The target was the DNA-binding protein HU-beta from the Terrabacteria group.

Target sequence: MNQRELAWQVAKQLDYNKADVEEIIDCFLRNITTAMAAGEKVRLVGFGIFETHNRAGREGRNPQTGEKIFIPETKTPAFIAGRVLKDAVKHTPQTETPPLS

Starting antibody Fv, numbered sequentially along each chain: VH: DVQLQESGPSLVKPSQTLSLTCSVTGDSINTGSWSWIRKFPGNRLEYMGYVYYDGETFYNPSLKSRISITRDTSKNQYYLDLNSVTTEDTATYYCANGRHPYWGQGTLVTVSA VL: DIVLTQSPATLSVTPGNSVSLSCRASQSVFSLFHWYQQKSHESPRLLIKAASTLMSGIPSRFSGSGSGTDFTLSINSVETEDFGMYFCQQYLTPPKTFGGGTKLEIK

This is the structural model for those sequences.
């Protein structure tokens, strides 16, 4: 299921136009990206938390020259699933075998 | 303002097909979803299914191969066909729009020999 | 199918008093849940969408609360036009399902 298919399912559940829900979902995801890029957490009650994890800066070496270099701090996006989502996934009997279509 | 009006027979014999029309005024059936819902004696409501503006349908599994919902966009109408009816299909039938939750006034259909 | 159980089946009240109507779902529907009113000889009318959002044109004496499996419709100071049937509906899992209704009647 891709983003468009999910949007269409939501549109049918709520009796909205597919295009309107596509725009809403795209905007929703863009706002999560913007918030995380600004260092904010996005907490979705009953679902999970979007946050960034830092990898500390460290000393390394240029592999071509052997000179000491500084490898700067990096940020990695992460999602921490909530209990409701974790419990729902536990009861999934089997993952579908790719590429089944 | 949007109005939905059911029309069709009030009496159908067992084993026949129940056929109803919903006429829509004040809005186009080329947007949103267009549903059929029925209310049995004793006030139980059942969501029967819908046709979506792109022609896609959903049918309640309890009605499976008996139900068909179709539309005619040139007349701004959509339709219910329920095959092989029994007395258990006696109910008030409503058409409804989901985007602006407008309902028709309902039409009582009695299935009796 | 998700079963919705409404209680009580009938609620008798004197106008001016406040009441609460209950609906319980057989599994969580989160807040994907509606309340409808149906008066005699009328079609159903949506009162509360998404568990707690009052529809435009509905008097403020109506309110909805709850999430998950337990939902409440409250009517503060019941008026004579409020008598009739009240139905809950879930729209999370197809098919959409309704509760059996609560009849609100004059005491």
């Amino acid at each position: 299921m891709n983003q468009r298919e999910l949007a269409w399912q939501v549109a049918k559940q709520l009796d909205y136009n597919k295009a309107d829900v596509e725009e809403i979902i795209d905007c929703f995801l863009r706002n999560i990206t913007t918030a995380m890029a600004a260092g904010e957490k996005v907490r979705l009650v009953g679902f999970g938390i979007f946050e960034t994890h830092n990898r500390a800066g460290r000393e390394g070496r240029n592999p071509q020259t052997g000179e000491k270099i500084f490898i700067p701090e990096t940020k990695t996006p992460a999602f921490i699933a909530g209990r409701v989502l974790k419990d729902a996934v536990k009861h999934t009997p089997q993952t579908e075998t790719p590429p089944l279509s | 303002d949007v109005q939905l009006q059911e029309s069709g027979p009030s009496l159908v014999k067992p084993s026949q097909t129940l056929s109803l029309t919903c006429s829509v005024t004040g809005d186009s059936i080329n947007t949103g979803s267009w549903s059929w819902i029925r209310k049995f004696p004793g006030n139980r409501l059942e969501y029967m299914g819908y046709v979506y503006y792109d022609g896609e349908t959903f049918y309640n599994p309890s009605l499976k191969s008996r139900i068909s919902i179709t539309r005619d966009t040139s007349k701004n109408q959509y339709y219910l066909d329920l095959n092989s009816v029994t007395t258990e299909d006696t109910a008030t039938y409503y058409c409804a729009n989901g985007r602006h939750p407008y309902w028709g006034q309902g039409t009582l259909v009695t299935v009796s020999a | 199918d998700i079963v919705l159980t409404q209680s009580p089946a009938t609620l008798s009240v004197t106008p001016g008093n406040s009441v609460s109507l209950s609906c319980r779902a057989s599994q969580s529907v989160f807040s994907l849940f509606h309340w409808y009113q149906q008066k005699s000889h009328e079609s159903p009318r949506l009162l509360i969408k998404a568990a707690s959002t009052l529809m435009s044109g509905i008097p403020s004496r109506f309110s909805g609360s709850g999430s998950g499996t337990d939902f409440t419709l409250s009517i503060n100071s019941v008026e004579t036009e409020d008598f009739g049937m009240y139905f809950c509906q879930q729209y999370l899992t197809p098919p959409k399902t309704f509760g059996g209704g609560t009849k609100l009647e004059i005491k």

All structures and binding effects described here were computed rather than measured.

The first design, VH Tyr53Leu, decreased predicted affinity. In CDR-H2, Tyr53 had rested against target Asn17 and hydrogen-bonded to the backbone of Lys18. A leucine side chain cannot form such a bond, and the complex could no longer be modelled reliably.

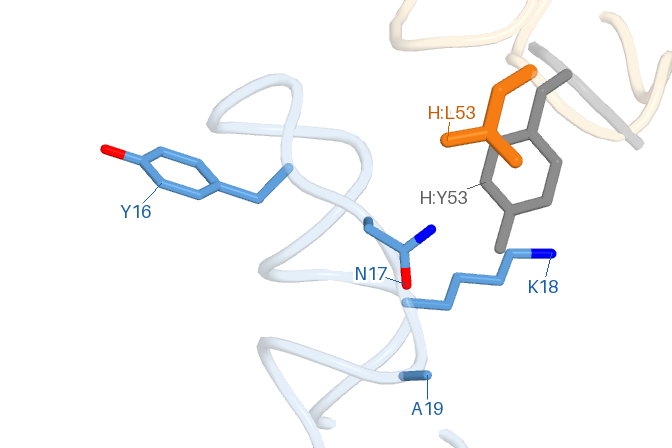
VH Tyr53Leu beside target Tyr16, Asn17, Lys18 and Ala19, with the old side chain in gray, the new one in orange and target residues in blue. These views use one predicted model apiece and draw its polar contacts as dashes; some don't hold up in repeat predictions, and the text doesn't count them.

VH Tyr53Asp was also predicted to impair binding, and left the binder's placement uncertain. Since neither a hydrophobic nor a short polar side chain replaced tyrosine, the position probably needed its ring and reach.

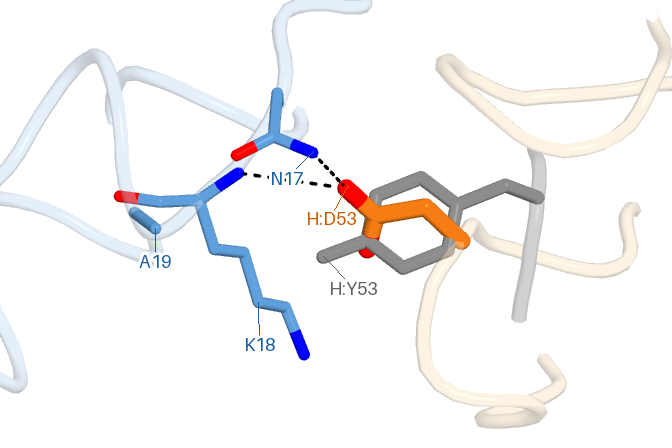
VH Tyr53Asp beside target Asn17, Lys18 and Ala19.

The predicted effect of VH Tyr50Asp, also in CDR-H2, was negative. Tyr50 had only grazed target Lys12, and although a carboxylate might complement a lysine, no dependable pose emerged. The ring may have supported neighbouring binder residues.

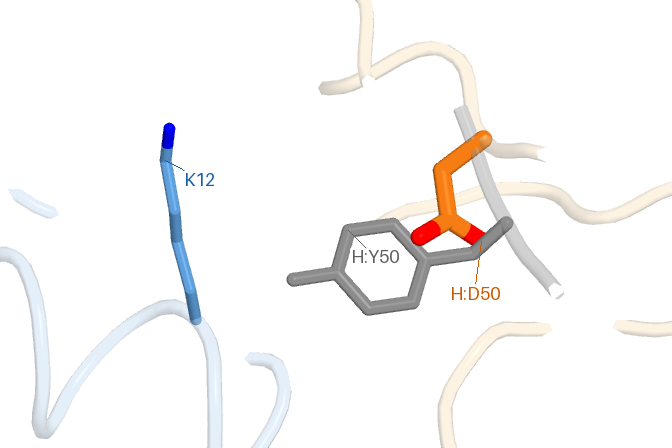
VH Tyr50Asp beside target Lys12.

VL Pro94Asp left predicted affinity essentially unchanged. Neither residue at this CDR-L3 position held a steady contact with the target. Elsewhere, VH Tyr52 gained a hydrogen bond to the backbone of target Ala11, while VL Tyr91 lost its packing against target Leu14. The starting Fv remained the running best.

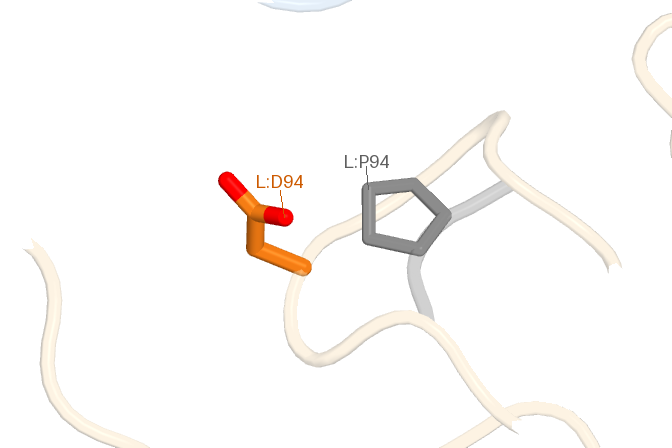
VL Pro94Asp, with no target residue near enough to be drawn.

VH Arg99Tyr, in CDR-H3, gave a predicted loss. The arginine had made only glancing contact with target Asp15, yet the tyrosine variant yielded no reliable complex. A positive charge near that aspartate may have mattered even without a steady bond.

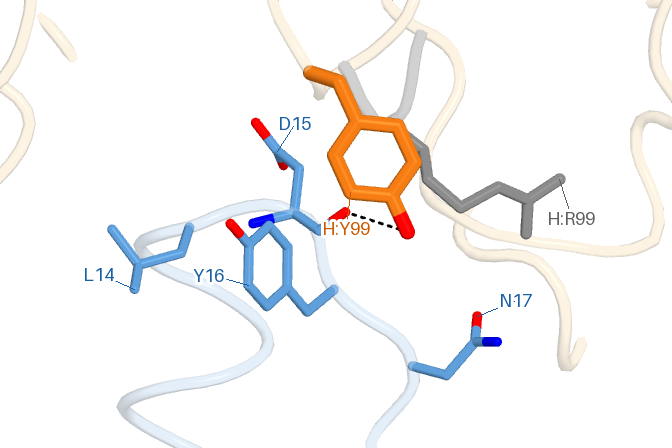
VH Arg99Tyr beside target Leu14, Asp15, Tyr16 and Asn17.

A design combining VH Tyr50Trp and Arg99Asn was expected to be a weaker binder. It enlarged the ring near target Lys12 and removed the charge near Asp15. With no trustworthy pose, the contributions of the two changes could not be separated.

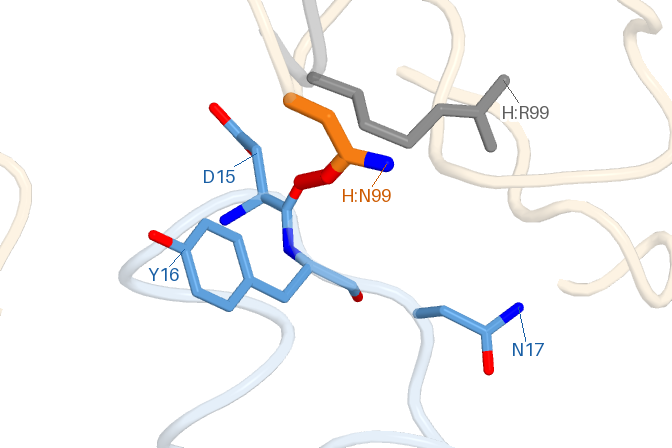
VH Arg99Asn beside target Asp15, Tyr16 and Asn17.

Predicted affinity also decreased with VH Asp54Leu and Arg99Pro, and the binding mode was unresolved. Leucine could not maintain the salt bridge from Asp54 to target Lys18, while proline removed a charge and would constrain CDR-H3. Either could have been responsible.

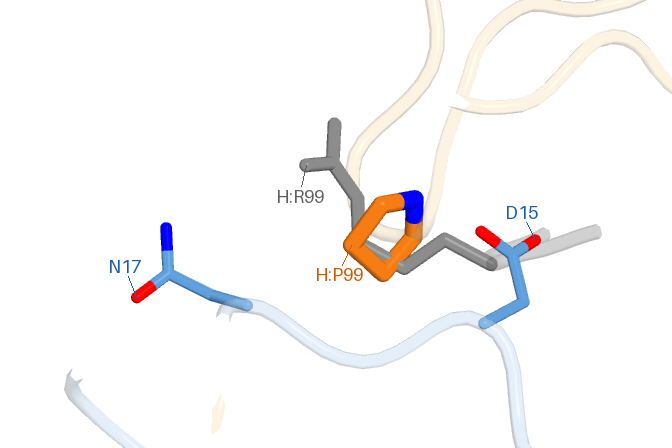
VH Arg99Pro beside target Asp15 and Asn17.

Together, VH Ile29Lys, Gly32His and Glu56Asp and VL Pro94Asp increased predicted affinity, and this design became the running best. In CDR-H1, Gly32 had offered only a backbone hydrogen bond to target Asn17. His32 instead hydrogen-bonded to target Asp15 and lay against Asp15, Tyr16 and Asn17. VH Asp56 retained the salt bridges to target Lys12 and Lys18, whereas VH Lys29 and VL Asp94 had no lasting target contact.

Elsewhere, VH Tyr50 packed against target Lys12, VH Tyr52 bonded to the Ala11 backbone and VH Arg99 bonded to Tyr16, although VL Tyr91 left Leu14. The histidine's coverage of the target loop was a plausible source of the gain, but was not tested alone.

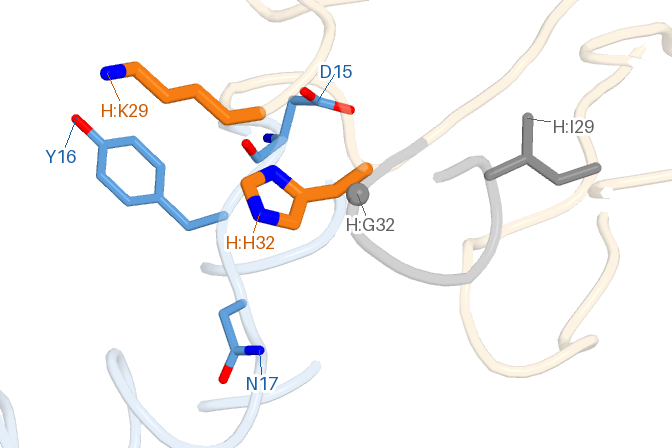
VH Gly32His and Ile29Lys, shown with target Asp15, Tyr16 and Asn17.

VH Gly98Phe, in CDR-H3, was predicted to improve binding and was carried forward. Where glycine had merely brushed target Asp15, the new ring packed against Leu14. VH Asn97 and Arg99 gained contacts with Asp15, and VH Asp56 packed against target Lys12. Covering the hydrophobic leucine probably helped outweigh the loss of the VH Tyr52 bond to Ala11 and the VH Tyr53 contacts with Asn17 and Lys18.

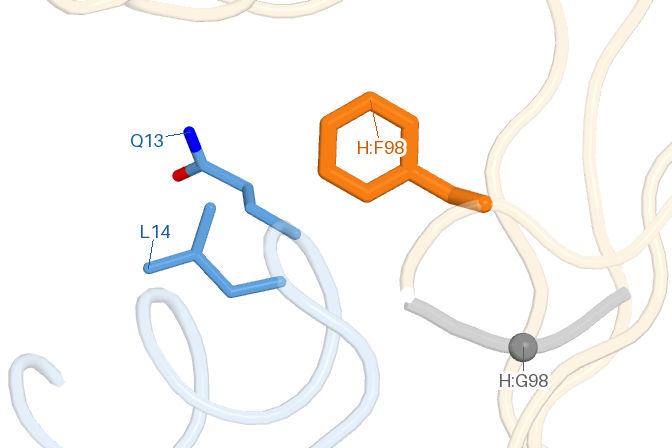
VH Gly98Phe beside target Gln13 and Leu14, with the old binder laid onto the new pose.

The combination of VH Thr31Ser, Tyr52Val and Asp54Glu with VL Leu92Phe produced a large predicted loss and no credible pose. VH Tyr52 had packed against target Ala11, Lys12 and Lys18 and bonded to the backbone of Tyr16 and Lys18, a role that a small valine was unlikely to fill. However, the other changes also affected residues near target Asp15, Lys18 and Gln13, so the cause remained uncertain.

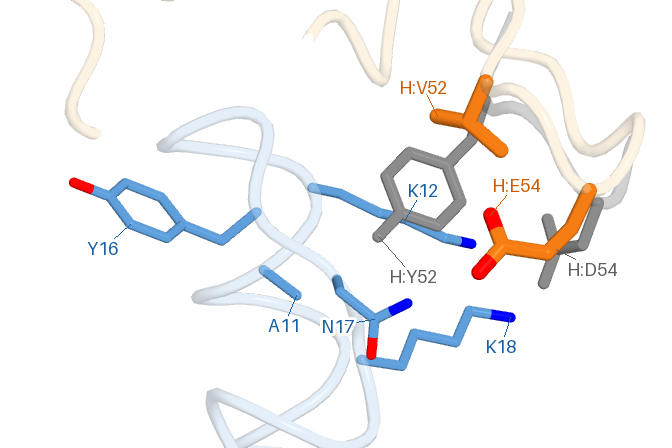
VH Tyr52Val and Asp54Glu, shown with target Ala11, Lys12, Tyr16, Asn17 and Lys18.

With VH His32Gly, Asp56Glu and Phe98Gly and VL Asp94Phe, predicted affinity decreased sharply, and no convincing complex was obtained. The VH reversions removed the rings covering target Leu14 and the Asp15 loop. Yet the starting Fv had been modelled with those same original residues, so VL Phe94, replacing an aspartate near target Gln13, or the retained VH Lys29 may have contributed.

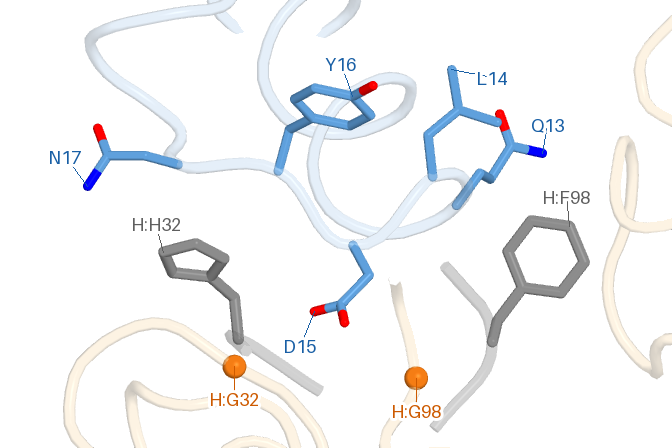
VH His32Gly and Phe98Gly, shown with target Gln13, Leu14, Asp15, Tyr16 and Asn17.

On its own, VH Asp54Glu was predicted to impair binding. The salt bridge to target Lys18 survived, so the contacts did not explain the result. The longer, more flexible glutamate may have fitted this part of CDR-H2 less well.

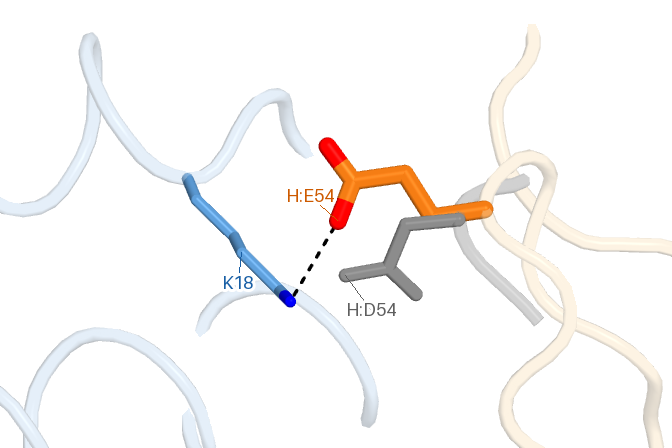
VH Asp54Glu beside target Lys18.

The design carrying VH Thr31Val and VL Leu92Gly was expected to be a much stronger binder and became the running best. Like threonine, Val31 scarcely reached target Asp15, and Gly92 kept the backbone hydrogen bond to target Gln13. The differences lay elsewhere: VL Phe30, in CDR-L1, shifted from target Val84 to Phe47, and VH Asp56 lost its salt bridge to Lys18. Removing the leucine may have let the two aromatic rings meet, but neither change was isolated.

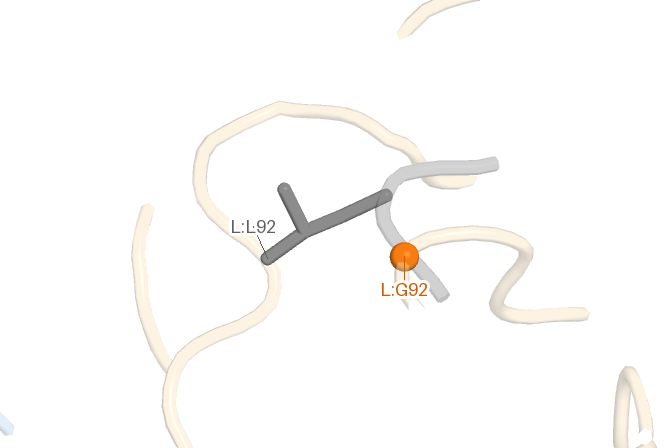
VL Leu92Gly, with no target residue within drawing range.

For VH Asn30His with Arg99Gln, the predicted effect was negative. Position 30 gave up only a marginal contact with target Asp15. Arg99, however, had by now formed a salt bridge with Asp15, bonded to its backbone and packed against Asp15 and Tyr16. Glutamine still touched Asp15 and bonded to the Leu14 backbone, but lacked the charge. Every design replacing this arginine had fared worse, which suggested that the charge mattered.

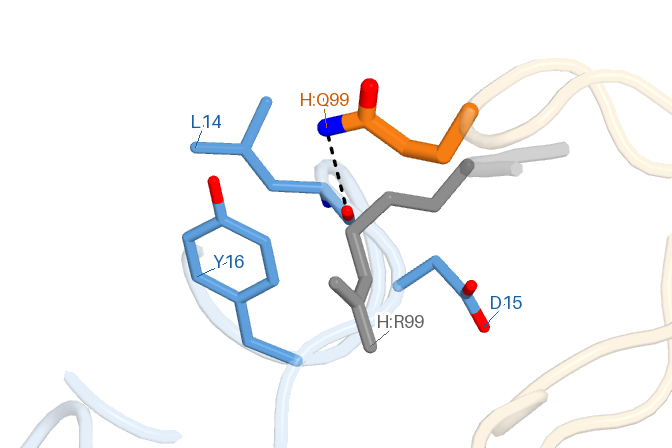
VH Arg99Gln beside target Leu14, Asp15 and Tyr16.

VH His32Tyr made no appreciable difference to predicted affinity and was not retained. Tyrosine preserved the packing against target Asp15, Tyr16 and Asn17 and the bond from the binder's backbone to Asp15, but lost the bond to the target's backbone. A ring covering the loop thus seemed more important than that bond.

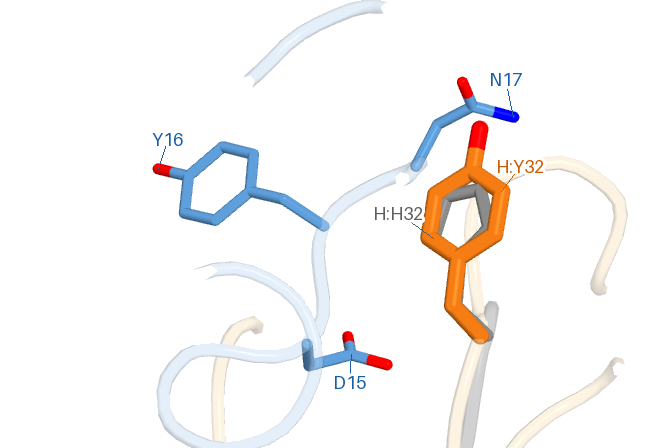
VH His32Tyr beside target Asp15, Tyr16 and Asn17.

Pairing VH Asn97Lys with VL Ser28Met resulted in a predicted loss. Met28 packed against target Val84, which serine had hardly reached, but Lys97 did not keep the asparagine's hydrogen bond to target Asp15. VH Ser33 also lost a hydrogen bond to Asp15 and VH Arg99 its salt bridge, gaining packing and a backbone bond, respectively. The lysine probably disturbed this polar network despite its complementary charge, although it was not tested separately.

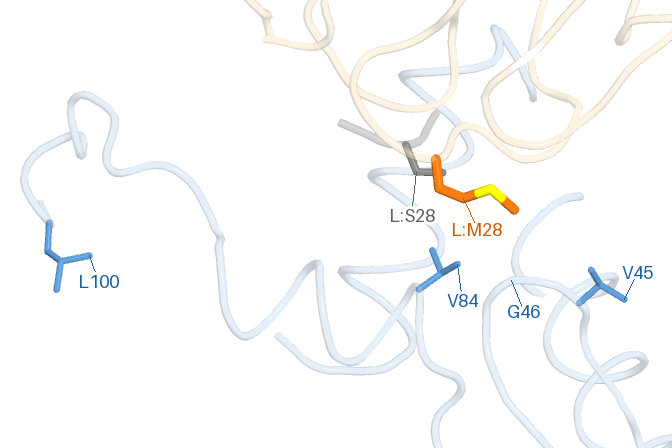
VL Ser28Met, shown with target Val45, Gly46, Val84 and Leu100.

The best design overall therefore carried VH Ile29Lys, Thr31Val, Gly32His, Glu56Asp and Gly98Phe, with VL Leu92Gly and Pro94Asp. Its interface was modelled with confidence, and its predicted affinity was far higher than that of the starting Fv.

Final sequence: VH: DVQLQESGPSLVKPSQTLSLTCSVTGDSKNVHSWSWIRKFPGNRLEYMGYVYYDGDTFYNPSLKSRISITRDTSKNQYYLDLNSVTTEDTATYYCANFRHPYWGQGTLVTVSA VL: DIVLTQSPATLSVTPGNSVSLSCRASQSVFSLFHWYQQKSHESPRLLIKAASTLMSGIPSRFSGSGSGTDFTLSINSVETEDFGMYFCQQYGTDPKTFGGGTKLEIK

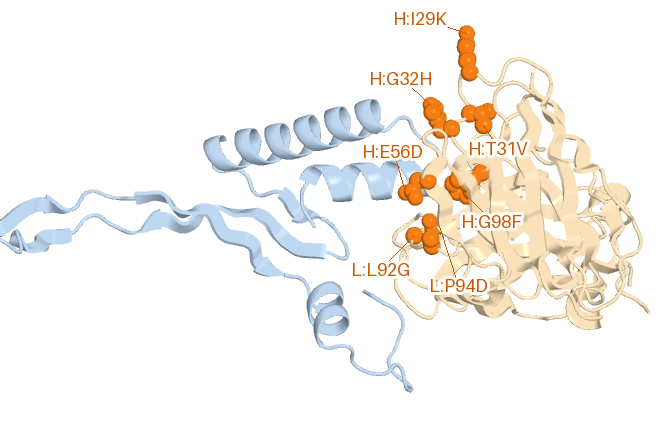
The whole final complex, with the target in pale blue, the binder in pale orange and side chains that differ from the start as orange spheres.

The predictions favored a binder centred on the target stretch from Ala11 to Lys18. Target Asp15 was best served by a polar network of VH Ser33, Asn97 and a positively charged Arg99, with histidine or tyrosine at VH 32 covering the loop. Around target Lys12, Asn17 and Lys18, the preferred arrangement combined tyrosines at VH 50, 52 and 53 with acids at VH 54 and 56, specifically aspartate at 54. Hydrophobic target residues were matched by aromatic rings: VH Phe98 and VL Tyr91 on Leu14, and VL Phe30 on Phe47. Target Gln13 was held by VL Lys96 and the backbone of VL 92, where glycine, introduced alongside VH Val31, sufficed.

The predictions argued against replacing the CDR-H2 tyrosines or VH Arg99, lengthening VH Asp54 and, less certainly, crowding target Asp15 with an additional lysine.